Designing a minibinder for E. coli inorganic pyrophosphatase

The target is inorganic pyrophosphatase from Escherichia coli: SLLNVPAGKDLPEDIYVVIEIPANADPIKYEIDKESGALFVDRFMSTAMFYPCNYGYINHTLSLDGDPVDVLVPTPYPLQPGSVIRCRPVGVLKMTDEAGEDAKLVAVPHSKLSKEYDHIKDVNDLPELLKAQIAHFFEHYKDLEKGKWVKVEGWENAEAAKAEIVASFERAKNK

The starting minibinder is: NRQFLIQTRKSLDAYAEAKRELARAAREVDRASGGGDTPEAAAARETIAERQDWVQNQIGYQILFLKLFLKETNSPDDAAIARRLLRRAQRLQ

Predicted starting complex, target first:
């Protein structure tokens, strides 16, 4: 069951990301229901913007917005919703939206799964185009929704990403 | 890489369709109002114009991303695809 997926093999360096939305997916916001473990359609997005990466979460974490920590995972091919991929974090995009502070982690497939991403150790190793696409997507994907907005604050490094994982994991334990 | 080019083509298809849909919506507002300037027609025209501007801005970002891709790629085949998409994006703008 997806509800029982651990946060990782060795937090914060070795994590499991539960994929909700495949890279390049149509603008449908899928969410895994935390009671049933089923993939639900949350809404049809107002924008015609496609997710630049696979998008999911780390189970057993609680971000400041009340949801599990969100993670983007670049892969050579889109991943199926509900799949779990072993990753290591390399950066985090900080932003503010109408509900407060938000963060989107970027993690790459763990070297035990694929060597293709071994050269990416920190946020500055991520391709500039990928970082631009991610920042652009989150800054604009809610533009056509009344009352919603996002201001991207900037990229932070792998140590910041790991700190967010630890903080959100501890937060989840206390709730 | 090739995923960026696939995503870009899908985005441009979506923005081209959005442009056509917004043009149709503008004509429908004019037909339904008889070309008049009622508060309802004015609000609809403003919403349509705002969305048209949003689409143009997004096409502009696609152009910037394509130019960045062309600077970084060392694949002649990928570059050829990106150049065709760039010309398309520029025509849509």
């Amino acid at each position: 069951s997806l509800l029982n997926v651990p946060a990782g093999k060795d937090l914060p360096e070795d994590i499991y990301v539960v994929i909700e939305i495949p890279a390049n997916a149509d603008p449908i916001k899928y969410e895994i229901d935390k009671e049933s473990g089923a993939l639900f359609v949350d809404r049809f997005m107002s924008t015609a913007m496609f997710y630049p990466c696979n998008y999911g979460y780390i189970n057993h974490t609680l971000s400041l917005d009340g949801d599990p920590v969100d993670v983007l995972v670049p892969t050579p091919y889109p991943l199926q919703p509900g799949s779990v991929i072993r990753c290591r974090p390399v950066g985090v995009l900080k932003m503010t939206d109408e509900a407060g502070e938000d963060a989107k982690l970027v993690a790459v497939p763990h070297s035990k799964l694929s060597k293709e991403y071994d050269h990416i150790k920190d946020v500055n190793d991520l391709p500039e185009l990928l970082k631009a696409q991610i920042a652009h997507f989150f800054e604009h994907y809610k533009d056509l929704e009344k009352g919603k907005w996002v201001k991207v604050e900037g990229w932070e490094n792998a140590e910041a990403a790991k700190a967010e994982i630890v903080a959100s994991f501890e937060r989840a334990k206390n709730k | 890489n090739r995923q960026f080019l696939i995503q870009t083509r899908k985005s441009l298809d979506a923005y081209a369709e959005a442009k056509r849909e917004l043009a149709r919506a503008a004509r429908e507002v004019d037909r339904a109002s008889g070309g008049g300037d009622t508060p309802e027609a004015a609000a609809a025209r403003e919403t349509i114009a705002e969305r048209q501007d949003w689409v143009q801005n997004q096409i502009g970002y696609q152009i910037l991303f394509l130019k960045l891709f062309l600077k970084e790629t060392n694949s002649p085949d990928d570059a050829a695809i990106a150049r065709r998409l760039l010309r398309r994006a520029q025509r849509l703008q």

All structures and binding outcomes here are computed predictions, not measurements.

1. Q: Binder Ala14, in the first helix, only grazes target Ala48. How would Ala14 to Phe change the interaction? A: It is predicted to weaken it, so Ala14 stays. The ring does pack against target Ala48, but binder Trp54 loses its packing with target Asp143. A bulky ring here may shift how the binder sits.

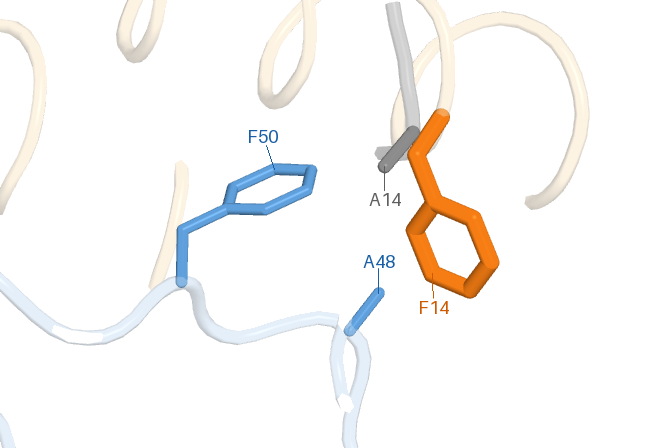
Ala14 to Phe near target Ala48 and Phe50, with the old side chain gray, the new one orange and target residues blue. Dashes in these pictures mark polar contacts in a single prediction; some don't hold up in repeat predictions, and the text doesn't count them.

2. Q: Binder Ser11 rests against target Phe50. Should Ser11 to Trp be considered a gain-of-binding mutant? A: No, it loses predicted binding and is dropped. Trp reaches target Ala48 and Met49 as well as Phe50, while binder Trp54 loses touch with target Leu144. Making room for so large a side chain probably costs some fit elsewhere.

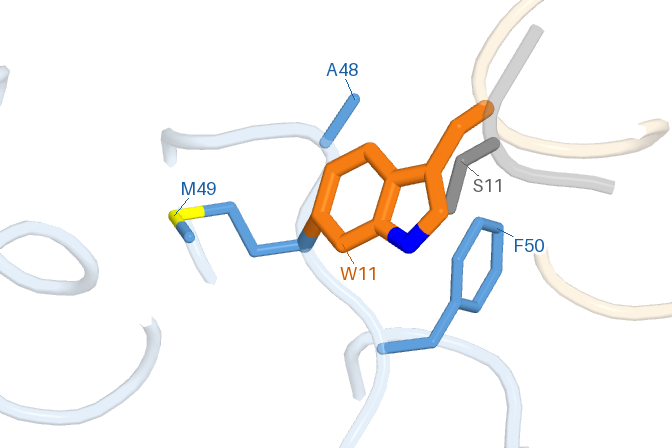
Ser11 to Trp beside target Ala48, Met49 and Phe50.

3. Q: How would you describe the impact of binder Ser11 to Thr, at that same contact with target Phe50? A: Slightly positive, by the prediction, and this becomes the best design so far. Thr keeps the same partner. Its extra methyl group may fit more snugly against the ring without demanding the room that Trp does.

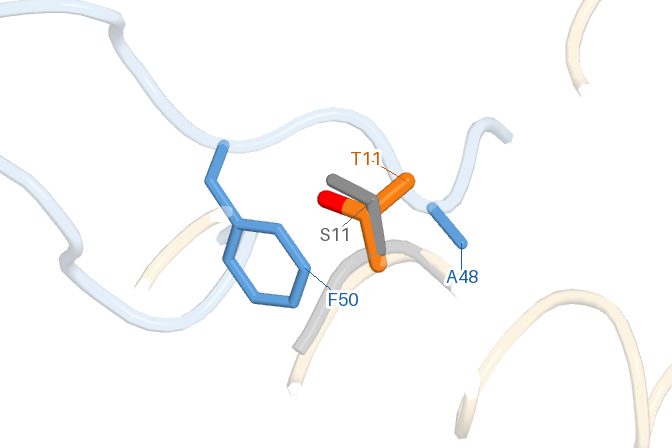
Ser11 to Thr beside target Ala48 and Phe50.

4. Q: Binder Gln3 hydrogen-bonds to the backbone of target Pro76. Is Gln3 to Thr worth it? A: Not for binding; little change is expected, and Gln3 stays. Thr trades that bond for packing on target Asn24. Elsewhere, binder Tyr61 meets target His140 and binder Glu72 bonds to the target backbone, but binder Trp54 leaves target Met49. The gains and losses may cancel.

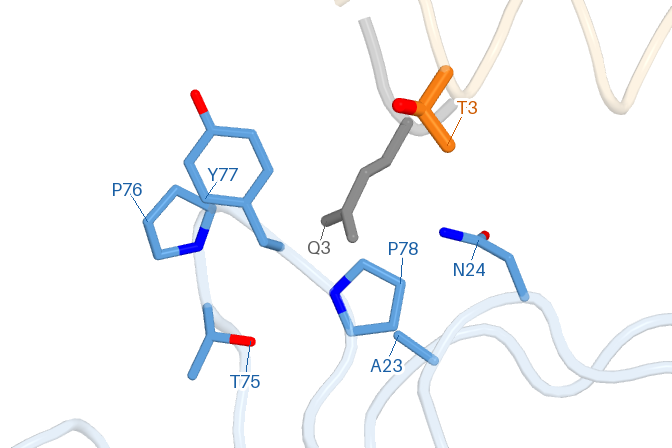
Gln3 to Thr among target residues including Asn24, Pro76 and Pro78.

5. Q: Binder Ala14 brushes target Ala48, and binder Gln58, in the second helix, hydrogen-bonds to target His136. How would Ala14 to Glu plus Gln58 to Glu change the interaction? A: They are predicted to strengthen it, and both are carried forward. Glu14 still hardly reaches Ala48, and Glu58 keeps the His136 bond despite the nearby negative charge of target Asp143. Binder Glu72 gains hydrogen bonds to the backbone of target Glu128 and Leu129. A carboxylate may be a better partner for the histidine, but neither mutation can be credited alone.

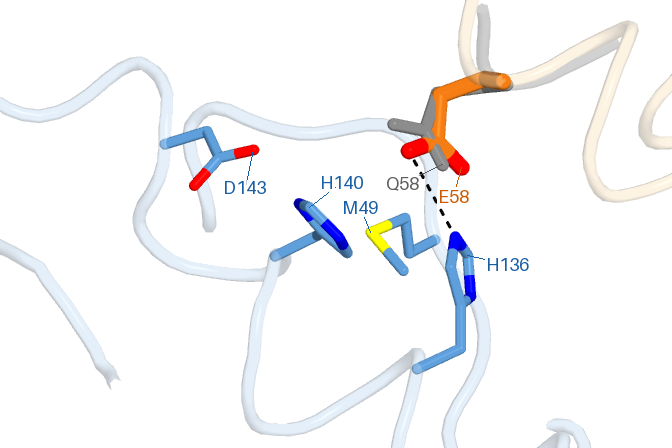
Gln58 to Glu with target Met49, His136, His140 and Asp143.

6. Q: Binder Glu14 makes only glancing contact with target Ala48. Should Glu14 to Leu be considered a gain-of-binding mutant? A: No, predicted binding is about the same, so Glu14 stays. Leu packs against target Ala48 and Phe50, a reasonable hydrophobic match, yet extra packing at this position seems to count for little.

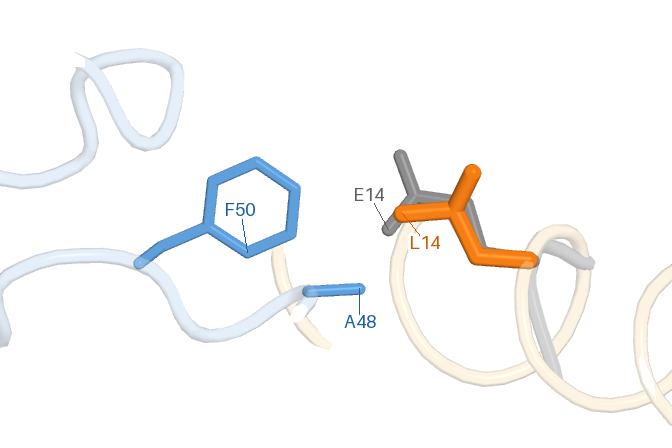
Glu14 to Leu beside target Ala48 and Phe50.

7. Q: Binder Glu14 skims target Ala48, while binder Phe65 nestles among target Leu129, Ala132, Gln133 and His136. How would you describe the impact of Glu14 to Phe plus Phe65 to Gln? A: Strongly negative, by the prediction, and neither is kept. Phe14 packs against Ala48, but Gln65 holds on to Leu129 alone. Binder Leu68 and Glu72 lose their contacts too, although binder Gln7 and Lys10 gain hydrogen bonds. A polar amide probably covers this patch poorly, though Phe14, unfavorable earlier, may share the blame.

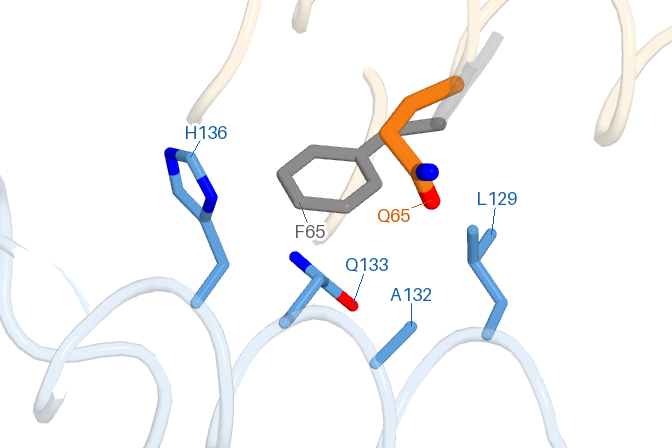
Phe65 to Gln with target Leu129, Ala132, Gln133 and His136.

8. Q: In the best design so far, binder Gln7 lies against target Phe50. Is Gln7 to Met worth it? A: Probably, yes. A gain in binding is predicted, and Met7 is carried forward. It packs against target Asn24 as well as Phe50. Its flexible, nonpolar, sulfur-containing side chain likely suits the aromatic ring better than an amide does.

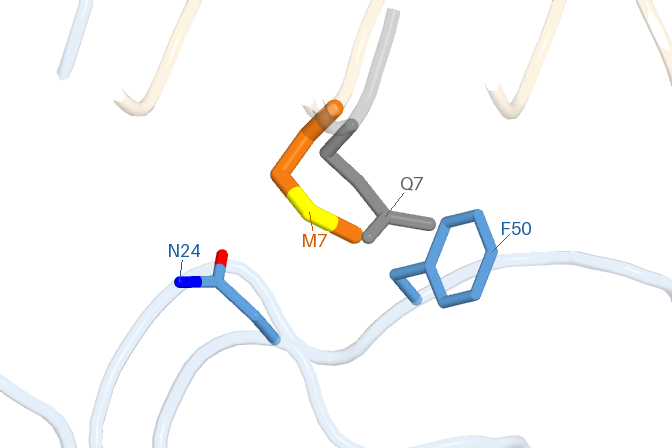
Gln7 to Met beside target Asn24 and Phe50.

9. Q: Binder Lys10 leans on target Phe50, and binder Leu68 on target Leu129. How would Lys10 to Tyr plus Leu68 to Ile change the interaction? A: It is expected to stay about the same, and neither is kept. Both new residues retain the old partners, Ile68 adds target Glu128, and binder Tyr61 and Glu72 pick up contacts. The replacements may do much the same jobs as the originals, or their effects may offset each other.

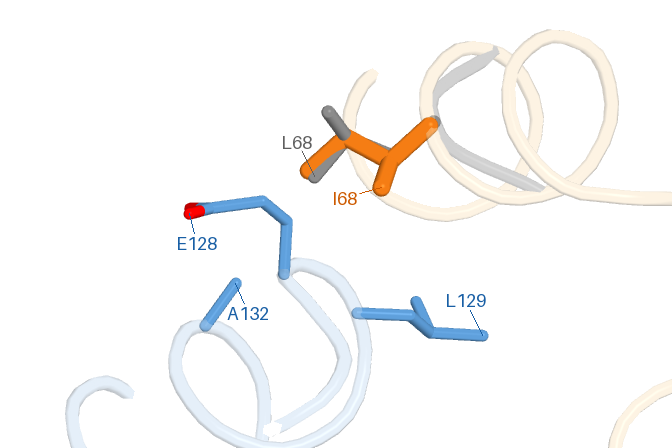
Leu68 to Ile with target Glu128, Leu129 and Ala132.

10. Q: Binder Met7 touches target Asn24 and Phe50, and binder Phe65 covers target Leu129, Ala132, Gln133 and His136. Should Met7 to Gln plus Phe65 to Leu be considered a gain-of-binding mutant? A: No, a large loss is predicted, and both are discarded. Gln7 touches only Asn24, and Leu65 gives up Ala132 and His136. Binder Tyr61 and Glu58 add contacts there, but apparently cannot make up for thinner hydrophobic packing on both binder helices.

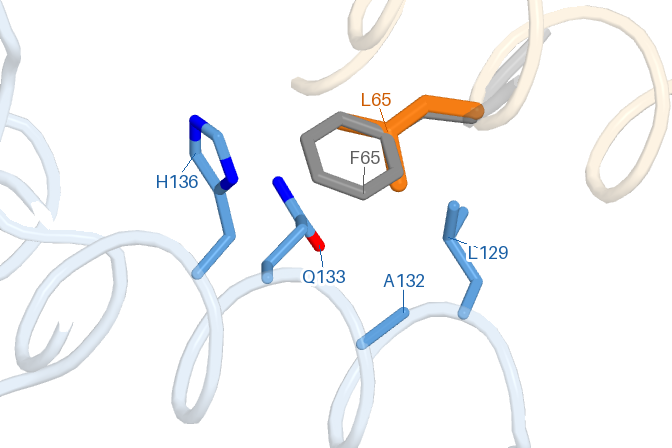
Phe65 to Leu with target Leu129, Ala132, Gln133 and His136.

11. Q: Binder Trp54 packs among target Thr47, Met49, Asp143 and Leu144, and hydrogen-bonds to Asp143. How would you describe the impact of Trp54 to Ala? A: Negative, by the prediction, so Trp54 stays. Ala makes no lasting contact with the target. A methyl group presumably cannot bridge these target loops as the indole does, and it has no hydrogen bond to offer.

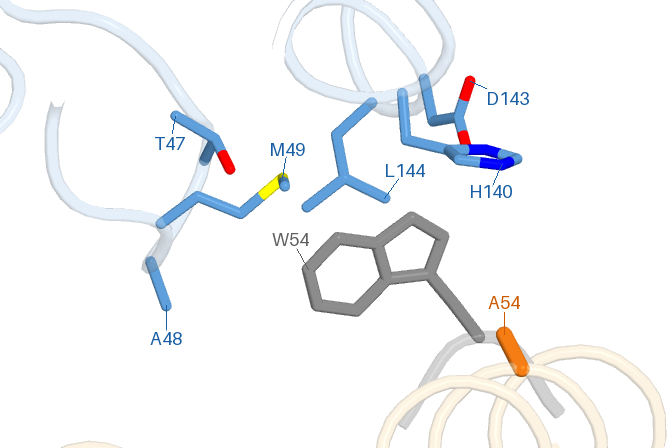
Trp54 to Ala among target residues including Thr47, Met49, Asp143 and Leu144.

12. Q: Binder Phe65 spans a target helix from Leu129 to His136. Is Phe65 to Leu worth it on its own? A: Probably not; binding is predicted to fall, and Phe65 stays. Leu keeps target Leu129 and Ala132 but misses Gln133 and His136, suggesting that the ring's breadth matters along with its hydrophobicity. The drop is smaller than in mutant 10, consistent with a separate contribution from binder Met7.

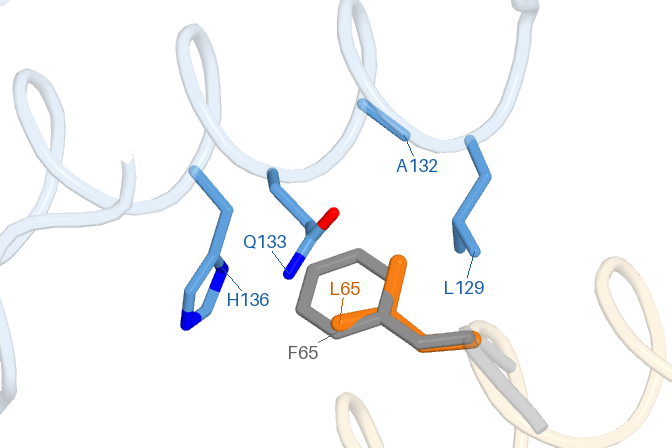
Phe65 to Leu beside target Leu129, Ala132, Gln133 and His136.

13. Q: Binder Tyr15 just brushes target Ala48 and Met49. How would Tyr15 to Trp change the interaction? A: No real change is predicted, and Tyr15 stays. Trp settles against Ala48, and binder Lys10 gains a salt bridge to target Asp26, but binder Trp54 loses target Leu144. This may be an even trade.

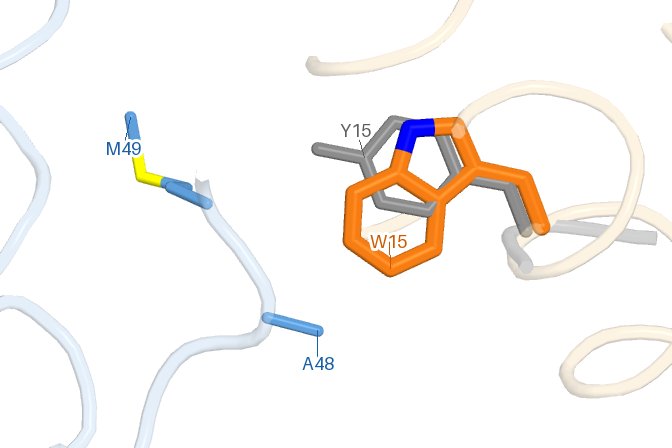
Tyr15 to Trp beside target Ala48 and Met49.

14. Q: Binder Trp54 links target Thr47 and Met49 to target Asp143 and Leu144. Should Trp54 to Ser be considered a gain-of-binding mutant? A: No, it loses a little predicted binding and is set aside. Like Ala, Ser seems too short to hold any target contact, and binder Lys10 also slips off target Phe50. The contacts don't explain why Ser costs less than Ala.

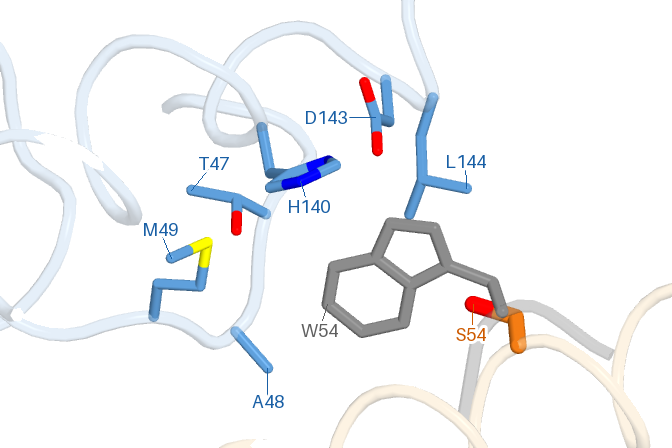
Trp54 to Ser among target residues including Thr47, Met49, Asp143 and Leu144.

15. Q: Binder Tyr61 sits against target His136. How would you describe the impact of Tyr61 to Asn? A: Negative, according to the prediction, so Tyr61 stays. Asn still touches His136, but a small amide probably offers the histidine less surface than an aromatic ring. Asn is also generally less comfortable in a helix.

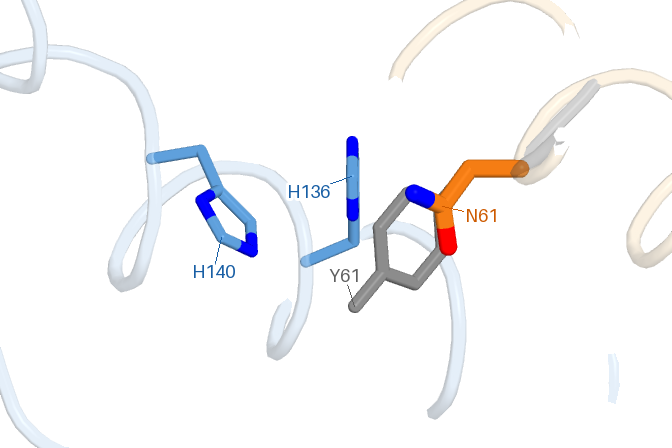
Tyr61 to Asn beside target His136 and His140.

16. Q: Binder Tyr15 lightly touches target Ala48 and Met49, while binder Ser75, in a loop, has no stable target contact. Is Tyr15 to Leu plus Ser75 to Asp worth it? A: Probably not; binding is predicted to fall slightly, and neither is kept. Neither new residue engages the target, and binder Trp54 loses its packing with target Thr47, Met49 and Leu144. Tyr15 may help position Trp54, though this pair doesn't isolate the cause.

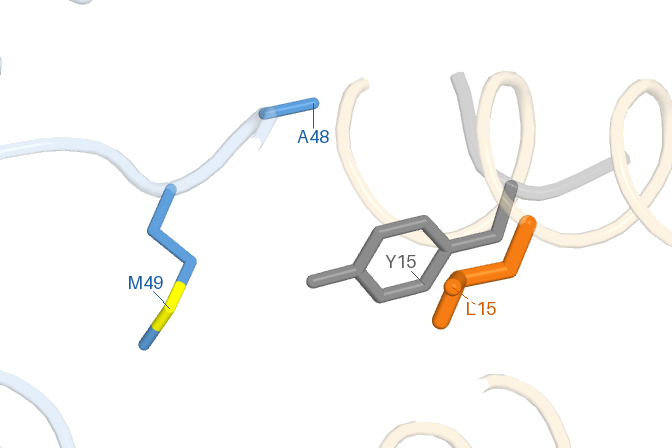
Tyr15 to Leu beside target Ala48 and Met49.

The best design overall is mutant 8, which carries Gln7 to Met, Ser11 to Thr, Ala14 to Glu and Gln58 to Glu. It is predicted to bind far better than the starting design, with moderate confidence in the modelled interface.

Its sequence is: NRQFLIMTRKTLDEYAEAKRELARAAREVDRASGGGDTPEAAAARETIAERQDWVQNEIGYQILFLKLFLKETNSPDDAAIARRLLRRAQRLQ

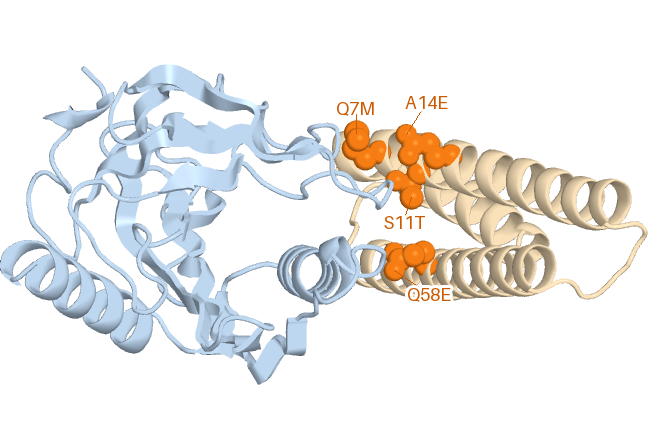
The final complex, with the target pale blue, the binder pale orange and side chains that differ from the start as orange spheres.

So what does this target want? On the binder's second helix, the predictions favor large aromatics: Trp54 between the target loops bearing Met49 and Asp143, Tyr61 against target His136, and Phe65 across target Leu129, Ala132, Gln133 and His136. Binder Phe4, Leu68 and Phe69 add hydrophobic cover around target Leu129, though none was tested alone.

On the first helix, the predictions favor moderately sized side chains near target Phe50: nonpolar Met at binder position 7 and, slightly, Thr at 11. Glutamates at binder positions 14 and 58 are favored as a pair, with Glu58 hydrogen-bonding to target His136, although Leu does about as well at 14.

The predictions argue against shrinking the aromatics at binder positions 54, 61 and 65, and against adding bulky rings at 11 or 14. Extra contact with target Ala48 brings no predicted gain, and it often comes with some loss of packing by binder Trp54.